Side-chain substitutions in a nanobody designed against RecX

This site on the regulatory protein RecX from Pseudomonadota mixes nonpolar helix surface with charged side chains and a neighboring loop. A binder has to cover the greasy parts without stranding polar groups away from water. All structures and outcomes here are computed predictions, untested by experiment.

Target sequence: MKKKISTKDIRLKIMNALSRREHSEKEIYLKFINLVDSKNNLLEEIVKLKEEGLISNQRYAEAYIRSRFHSGFGPVRIKYELGKKGVIETTIIKAFQETDLDWDDKLKSEFKKKYESNEVKNLNINKISKFFLYRGFDLEKISKLIKSN

Starting nanobody: EVQLLESGGGLVQPGGSLRLSCAASGRTSSILAMGWFRQAPGKGREFVATIRWSSGITYYGDSVKGRFTISRDNSKNTAYLQMNSLRAEDTAVYYCAAVVLETNHLPIEEEYDYWGQGTQVTVSS

Numbering is sequential along each chain, not by an antibody scheme. Residues are the nanobody's unless labeled as the target's. Each variant derives from, and is compared with, the best design so far.

The first variant combines p.Thr103Ser, p.Ile108Leu and p.Asp113His in CDR3. Thr103 grazes target Gly86 and Ile88, Ile108 has no stable partner, and Asp113 rests on target Leu43. Computed binding goes down. His113 keeps that contact and Glu102 gains a hydrogen bond, but Asn104 releases target Val87 and Ile88, possibly the greater cost.

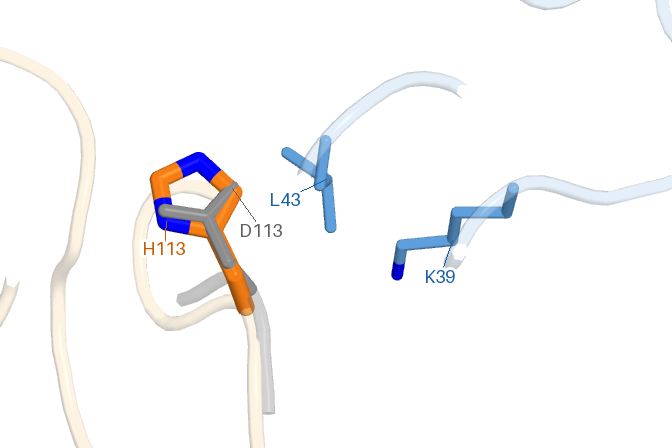
The p.Asp113His site with target Lys39 and Leu43 (old side chain gray, new orange, target blue). Each close-up shows one of several predicted models, with close polar atoms joined by dashes; some don't hold up in repeat predictions, and the text doesn't count them.

CDR3 substitutions p.Asn104Asp, p.His105Pro and p.Asp113Glu follow. Asn104 hydrogen-bonds to the backbone of target Val87, while His105 lacks a steady contact. The variant is a far poorer predicted binder, with no reliable placement. Aspartate's side chain cannot donate a hydrogen bond and proline restricts the loop; either could contribute.

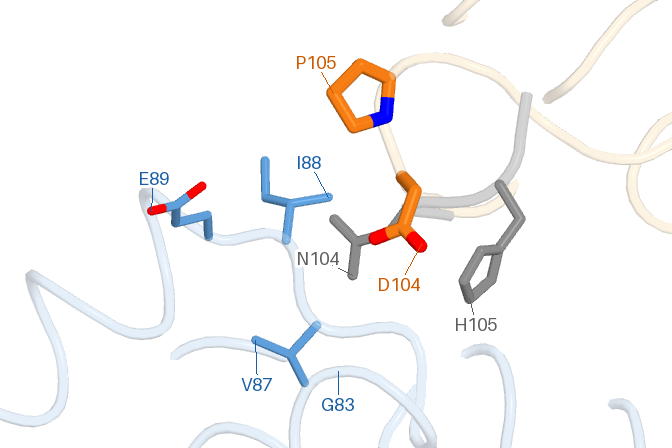
Substitutions p.Asn104Asp and p.His105Pro with target Val87, Ile88 and Glu89.

Next come p.Leu32Phe in CDR1 and p.Glu102Leu and p.Tyr112Phe in CDR3. Leu32 and Tyr112 skim target Lys50 and Lys39, respectively; Glu102 hydrogen-bonds to target Asn57 and, through its backbone, target Glu25. Computed binding drops steeply, leaving the pose uncertain. Leucine's inability to bond with target Asn57 may matter.

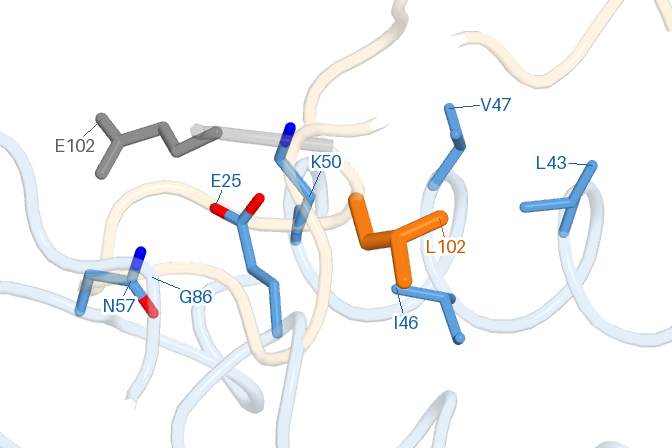
Substitution p.Glu102Leu, overlaid on the earlier pose, with target Glu25 and Asn57.

With p.Ser30Asn, p.Leu101Val and p.Glu102Asp, two CDR3 side chains shorten. Ser30, in CDR1, meets target Val47, and Leu101 nestles among target Tyr29, Leu43 and Ile46. The variant is predicted to bind much worse. No dependable pose emerges, perhaps because the shorter residues cannot reach their partners.

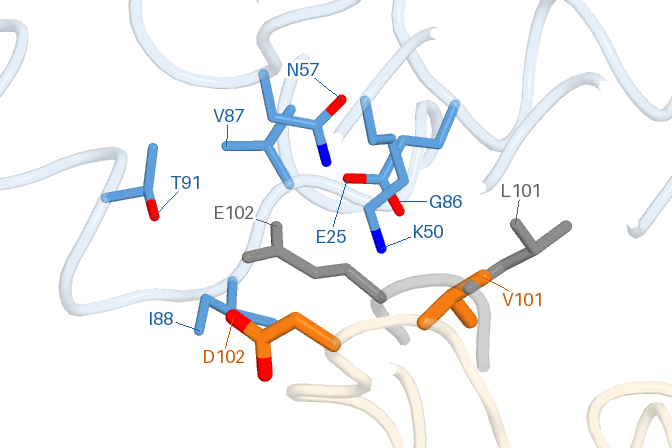
Substitutions p.Glu102Asp and p.Leu101Val on the earlier pose, with target Glu25, Asn57 and Ile88.

Another variant carries p.Arg27Asp, p.Ser29Thr, p.Glu111Ile and p.Asp113Asn. In CDR1, Arg27 forms salt bridges with target Glu44 and Glu51, and Ser29 brushes the latter; in CDR3, Glu111 pairs with target Lys26. Computed binding falls sharply. The placement is unresolved, but removing charge pairs from both loops is a plausible cause.

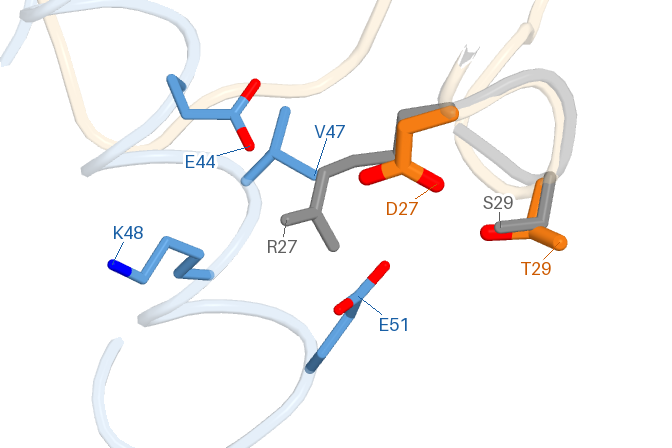
Substitutions p.Arg27Asp and p.Ser29Thr on the earlier pose, with target Glu44 and Glu51.

Substitutions p.Ser30Asp, p.Asn104Phe and p.Asp113Glu alter residues touching target Val47, the target Val87–Ile88 loop and target Leu43. This is a much poorer predicted binder, without a trustworthy pose. Phenylalanine may be too bulky there, and cannot replace the amide's hydrogen bond.

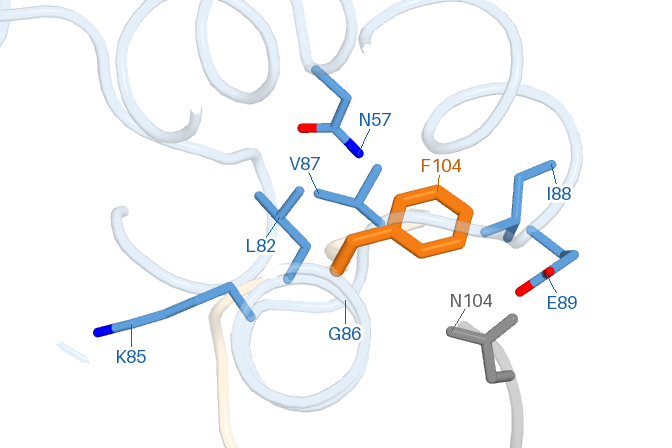
Substitution p.Asn104Phe on the earlier pose, with target Val87, Ile88 and Glu89.

Nonpolar side chains arrive with p.Val100Met, p.Leu101Ile and p.Asp113Phe. Val100 contacts target Val47 and Lys50, while Leu101 and Asp113 share target Leu43. Computed binding goes far down, and the pose is unsettled. Shape probably matters here as well as hydrophobicity.

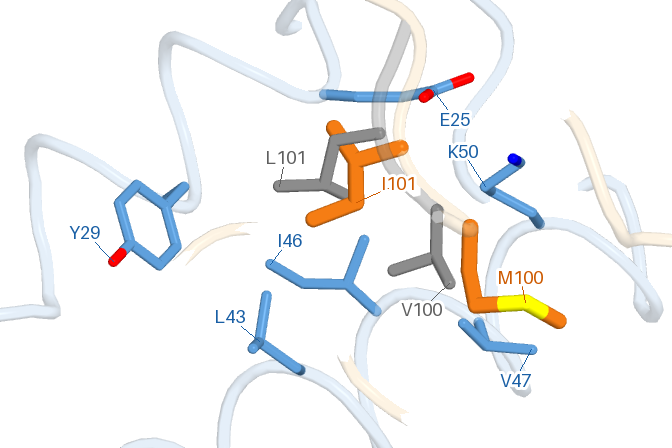
Substitutions p.Leu101Ile and p.Val100Met with target Tyr29, Leu43, Ile46 and Val47.

The set p.Ser29Phe, p.His105Asn and p.Asp113His replaces a serine grazing target Glu51, an unengaged histidine and the aspartate on target Leu43. Computed binding goes up, and all three are carried forward. Phe29 lies against target Glu51, Asn105 brushes target Lys26 and His113 stays on target Leu43, although Arg27 leaves target Val47. The added aromatic packing may help, but its effect is not isolated.

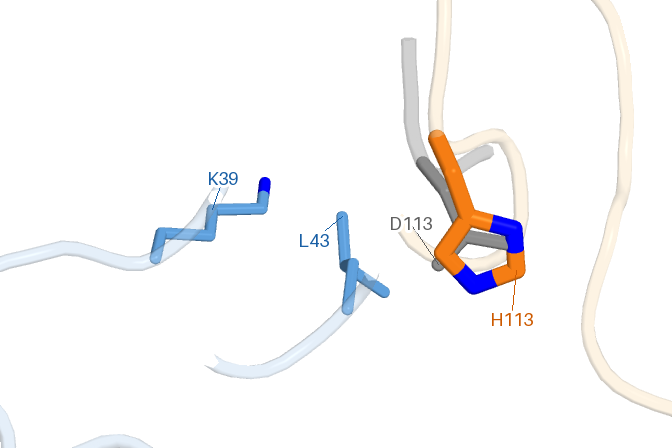
Substitution p.Asp113His with target Lys39 and Leu43.

Within CDR1, p.Phe29His, p.Ser30Asp and p.Leu32Asp change the neighbors of target Glu51, Val47 and Lys50, respectively. The variant is predicted to bind worse. His29 and Asp32 make no lasting contact, and Asp30 sits near target Glu51, suggesting lost packing compounded by repulsion.

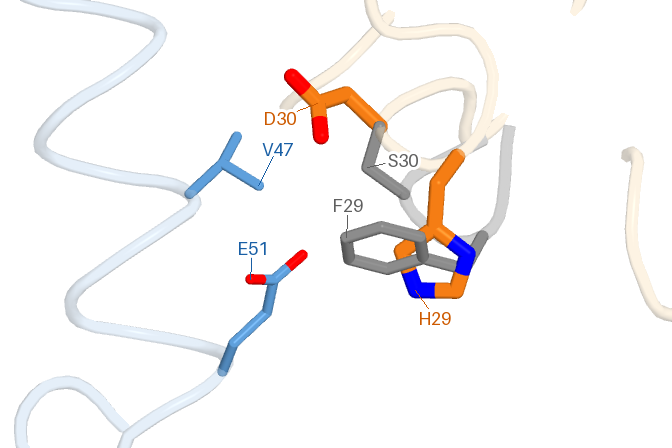
Substitutions p.Ser30Asp and p.Phe29His with target Val47 and Glu51.

All three CDRs change with p.Arg27Tyr, p.Arg52Gly and p.Leu101Asp. Arg27 bridges target Glu44 and Glu51, Arg52 skims target Ile88, and Leu101 occupies the nonpolar patch. Computed binding drops greatly, with no credible pose. Burying a carboxylate and losing salt bridges are both likely to be costly.

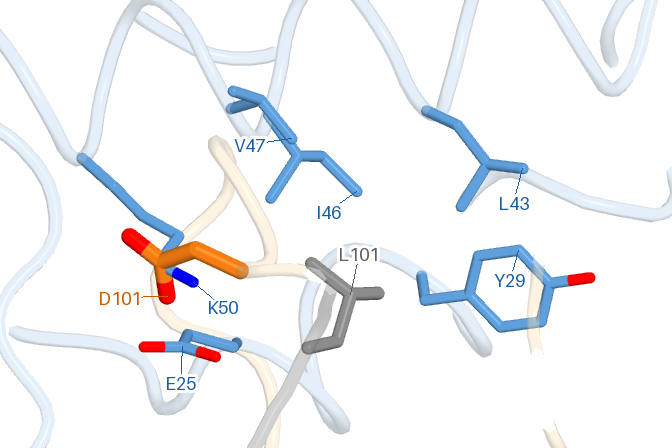
Substitution p.Leu101Asp on the earlier pose, with target Tyr29, Leu43 and Ile46.

Among the residues replaced by p.Ile31Phe in CDR1 and p.Thr103Ser, p.Pro107Asp and p.Glu110Ser in CDR3, only Thr103 reaches the target, lightly, at its Gly86 and Ile88. The variant is a better predicted binder and becomes the best design so far. The new side chains add no contacts. Instead, Asn104 gains a hydrogen bond to the backbone of target Glu89, Phe29 moves onto target Glu44, and Val100 shifts to target Leu43, while Glu1 and Arg27 lose bonds to target Glu44 and Glu51, respectively. The benefit seems indirect, perhaps through loop shape.

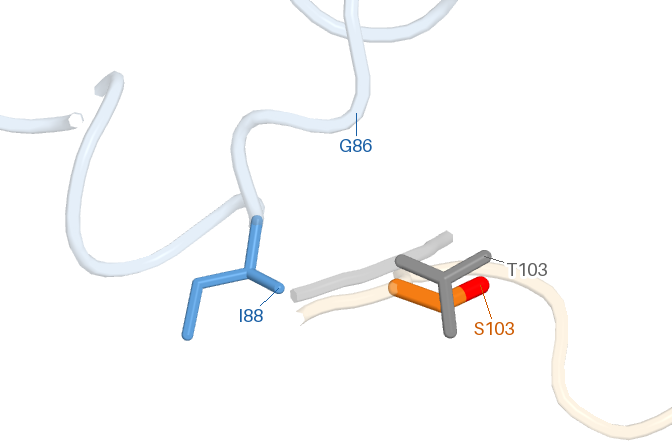
Substitution p.Thr103Ser with target Gly86 and Ile88.

That design receives p.Phe29Ser, p.Ser54Arg (CDR2), p.Ser103Thr and p.Asn105Pro. Of the outgoing residues, only Phe29 has a firm contact, with target Glu44. Computed binding goes down. Ser29 is disengaged, and Asn104 loses its bonds to the target backbone, possibly because the adjacent substitutions reshape CDR3.

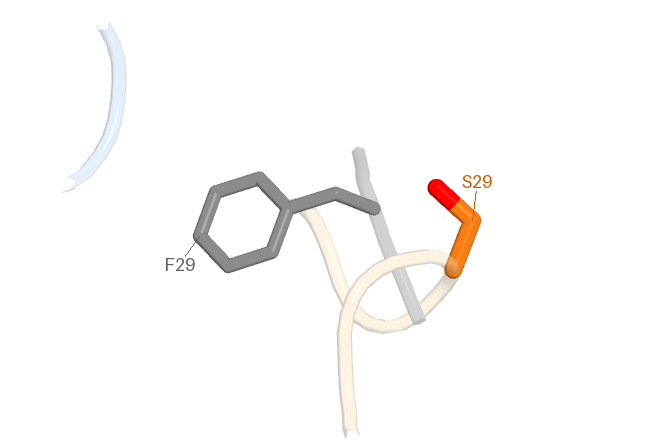
Substitution p.Phe29Ser, with the previous nanobody laid onto the new pose.

In p.Thr28Met, p.Phe29Tyr, p.Glu102Gln and p.Asn104Gly, the first two positions border target Glu44 and the others lean on target Ile88. A poorer predicted binder results. Tyr29 and Gln102 preserve their predecessors' packing, and Gln102 keeps the hydrogen bonds and adds one to target Ile88. Gly104, however, forfeits the bonds to the target backbone, making it the likeliest liability.

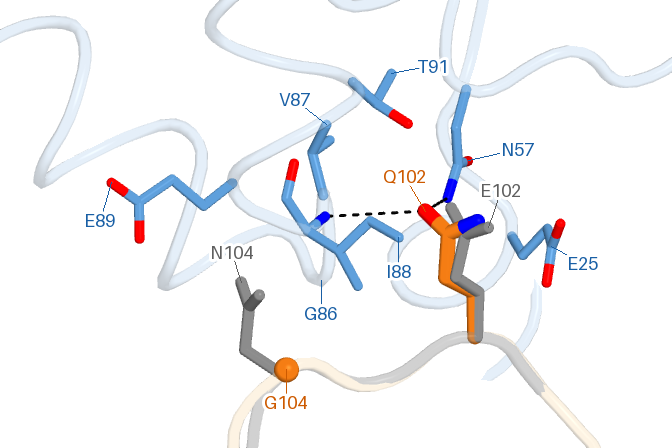
Substitutions p.Glu102Gln and p.Asn104Gly with target Asn57, Val87, Ile88 and Glu89.

Substitutions p.Glu102Leu, p.Asn104Ser and p.Glu111Leu replace the partners of target Asn57, Val87 and Lys26. The variant is predicted to bind far worse. Leu102 still rests on target Ile88, but the polar bonds at all three positions vanish, which probably explains the decline.

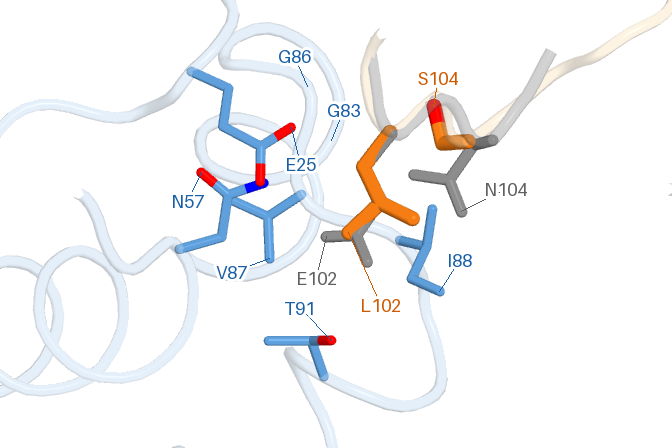
Substitutions p.Glu102Leu and p.Asn104Ser with target Glu25, Asn57, Val87 and Ile88.

With p.Thr28Lys, p.Glu102Ser, p.Ser103Tyr and p.Glu111Asp, two lightly touching residues change alongside the glutamates bonded to target Asn57 and Lys26. Computed binding falls a long way. Asp111 retains the salt bridge, Tyr103 meets target Lys26 and Ser102 bonds to target Lys50. These apparently cannot offset position 102 losing target Asn57 and Ile88, and Asn104 losing target Val87.

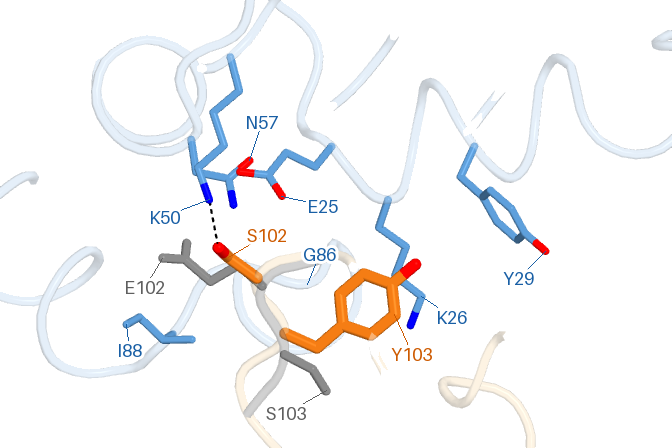
Substitutions p.Glu102Ser and p.Ser103Tyr with target Lys26, Lys50, Asn57 and Ile88.

Substitutions p.Phe29Asn, p.Val100Ile and p.Tyr114Trp face one target helix. Phe29 covers target Glu44, Val100 meets target Leu43, and Tyr114 spans target Lys39, Asn40 and Leu43, hydrogen-bonding to the asparagine. The variant is predicted to bind worse. Some earlier contacts return, but Asn29 and Ile100 touch only lightly, Trp114 lacks the hydrogen bond, and Asn104 releases target Glu89, suggesting a looser fit.

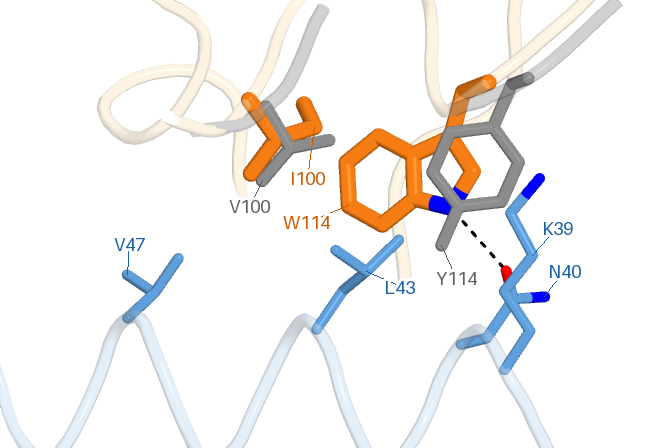
Substitutions p.Tyr114Trp and p.Val100Ile with target Lys39, Asn40, Leu43 and Val47.

The best design overall carries p.Ser29Phe, p.Ile31Phe, p.Thr103Ser, p.His105Asn, p.Pro107Asp, p.Glu110Ser and p.Asp113His. It is predicted to bind far better than the start, with moderate confidence in the modelled interface.

Final nanobody: EVQLLESGGGLVQPGGSLRLSCAASGRTFSFLAMGWFRQAPGKGREFVATIRWSSGITYYGDSVKGRFTISRDNSKNTAYLQMNSLRAEDTAVYYCAAVVLESNNLDIESEYHYWGQGTQVTVSS

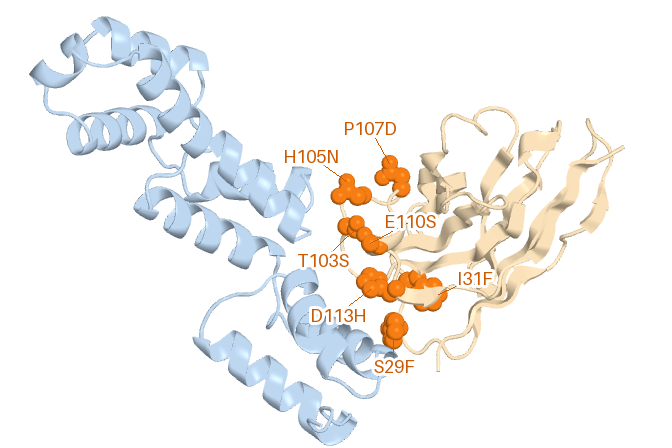
The final complex, with RecX pale blue, the nanobody pale orange and substituted side chains as orange spheres.

The predictions favor an interface carried by CDR3. Leu101 fits target Tyr29, Leu43 and Ile46, with Val100, His113 and Tyr114 also gathered around that target leucine. Position 102 suits a long polar side chain reaching target Asn57, glutamate or possibly glutamine. Position 104 suits an amide that bonds to the target's backbone, and position 111 an acid facing target Lys26. In CDR1, an aromatic residue at 29 appears useful. The predictions disfavor reshaping or charging Leu101, stripping the polar bonds from CDR3, and placing acids in CDR1 near target Glu44 and Glu51. Because every variant combines substitutions, each of these preferences remains an inference.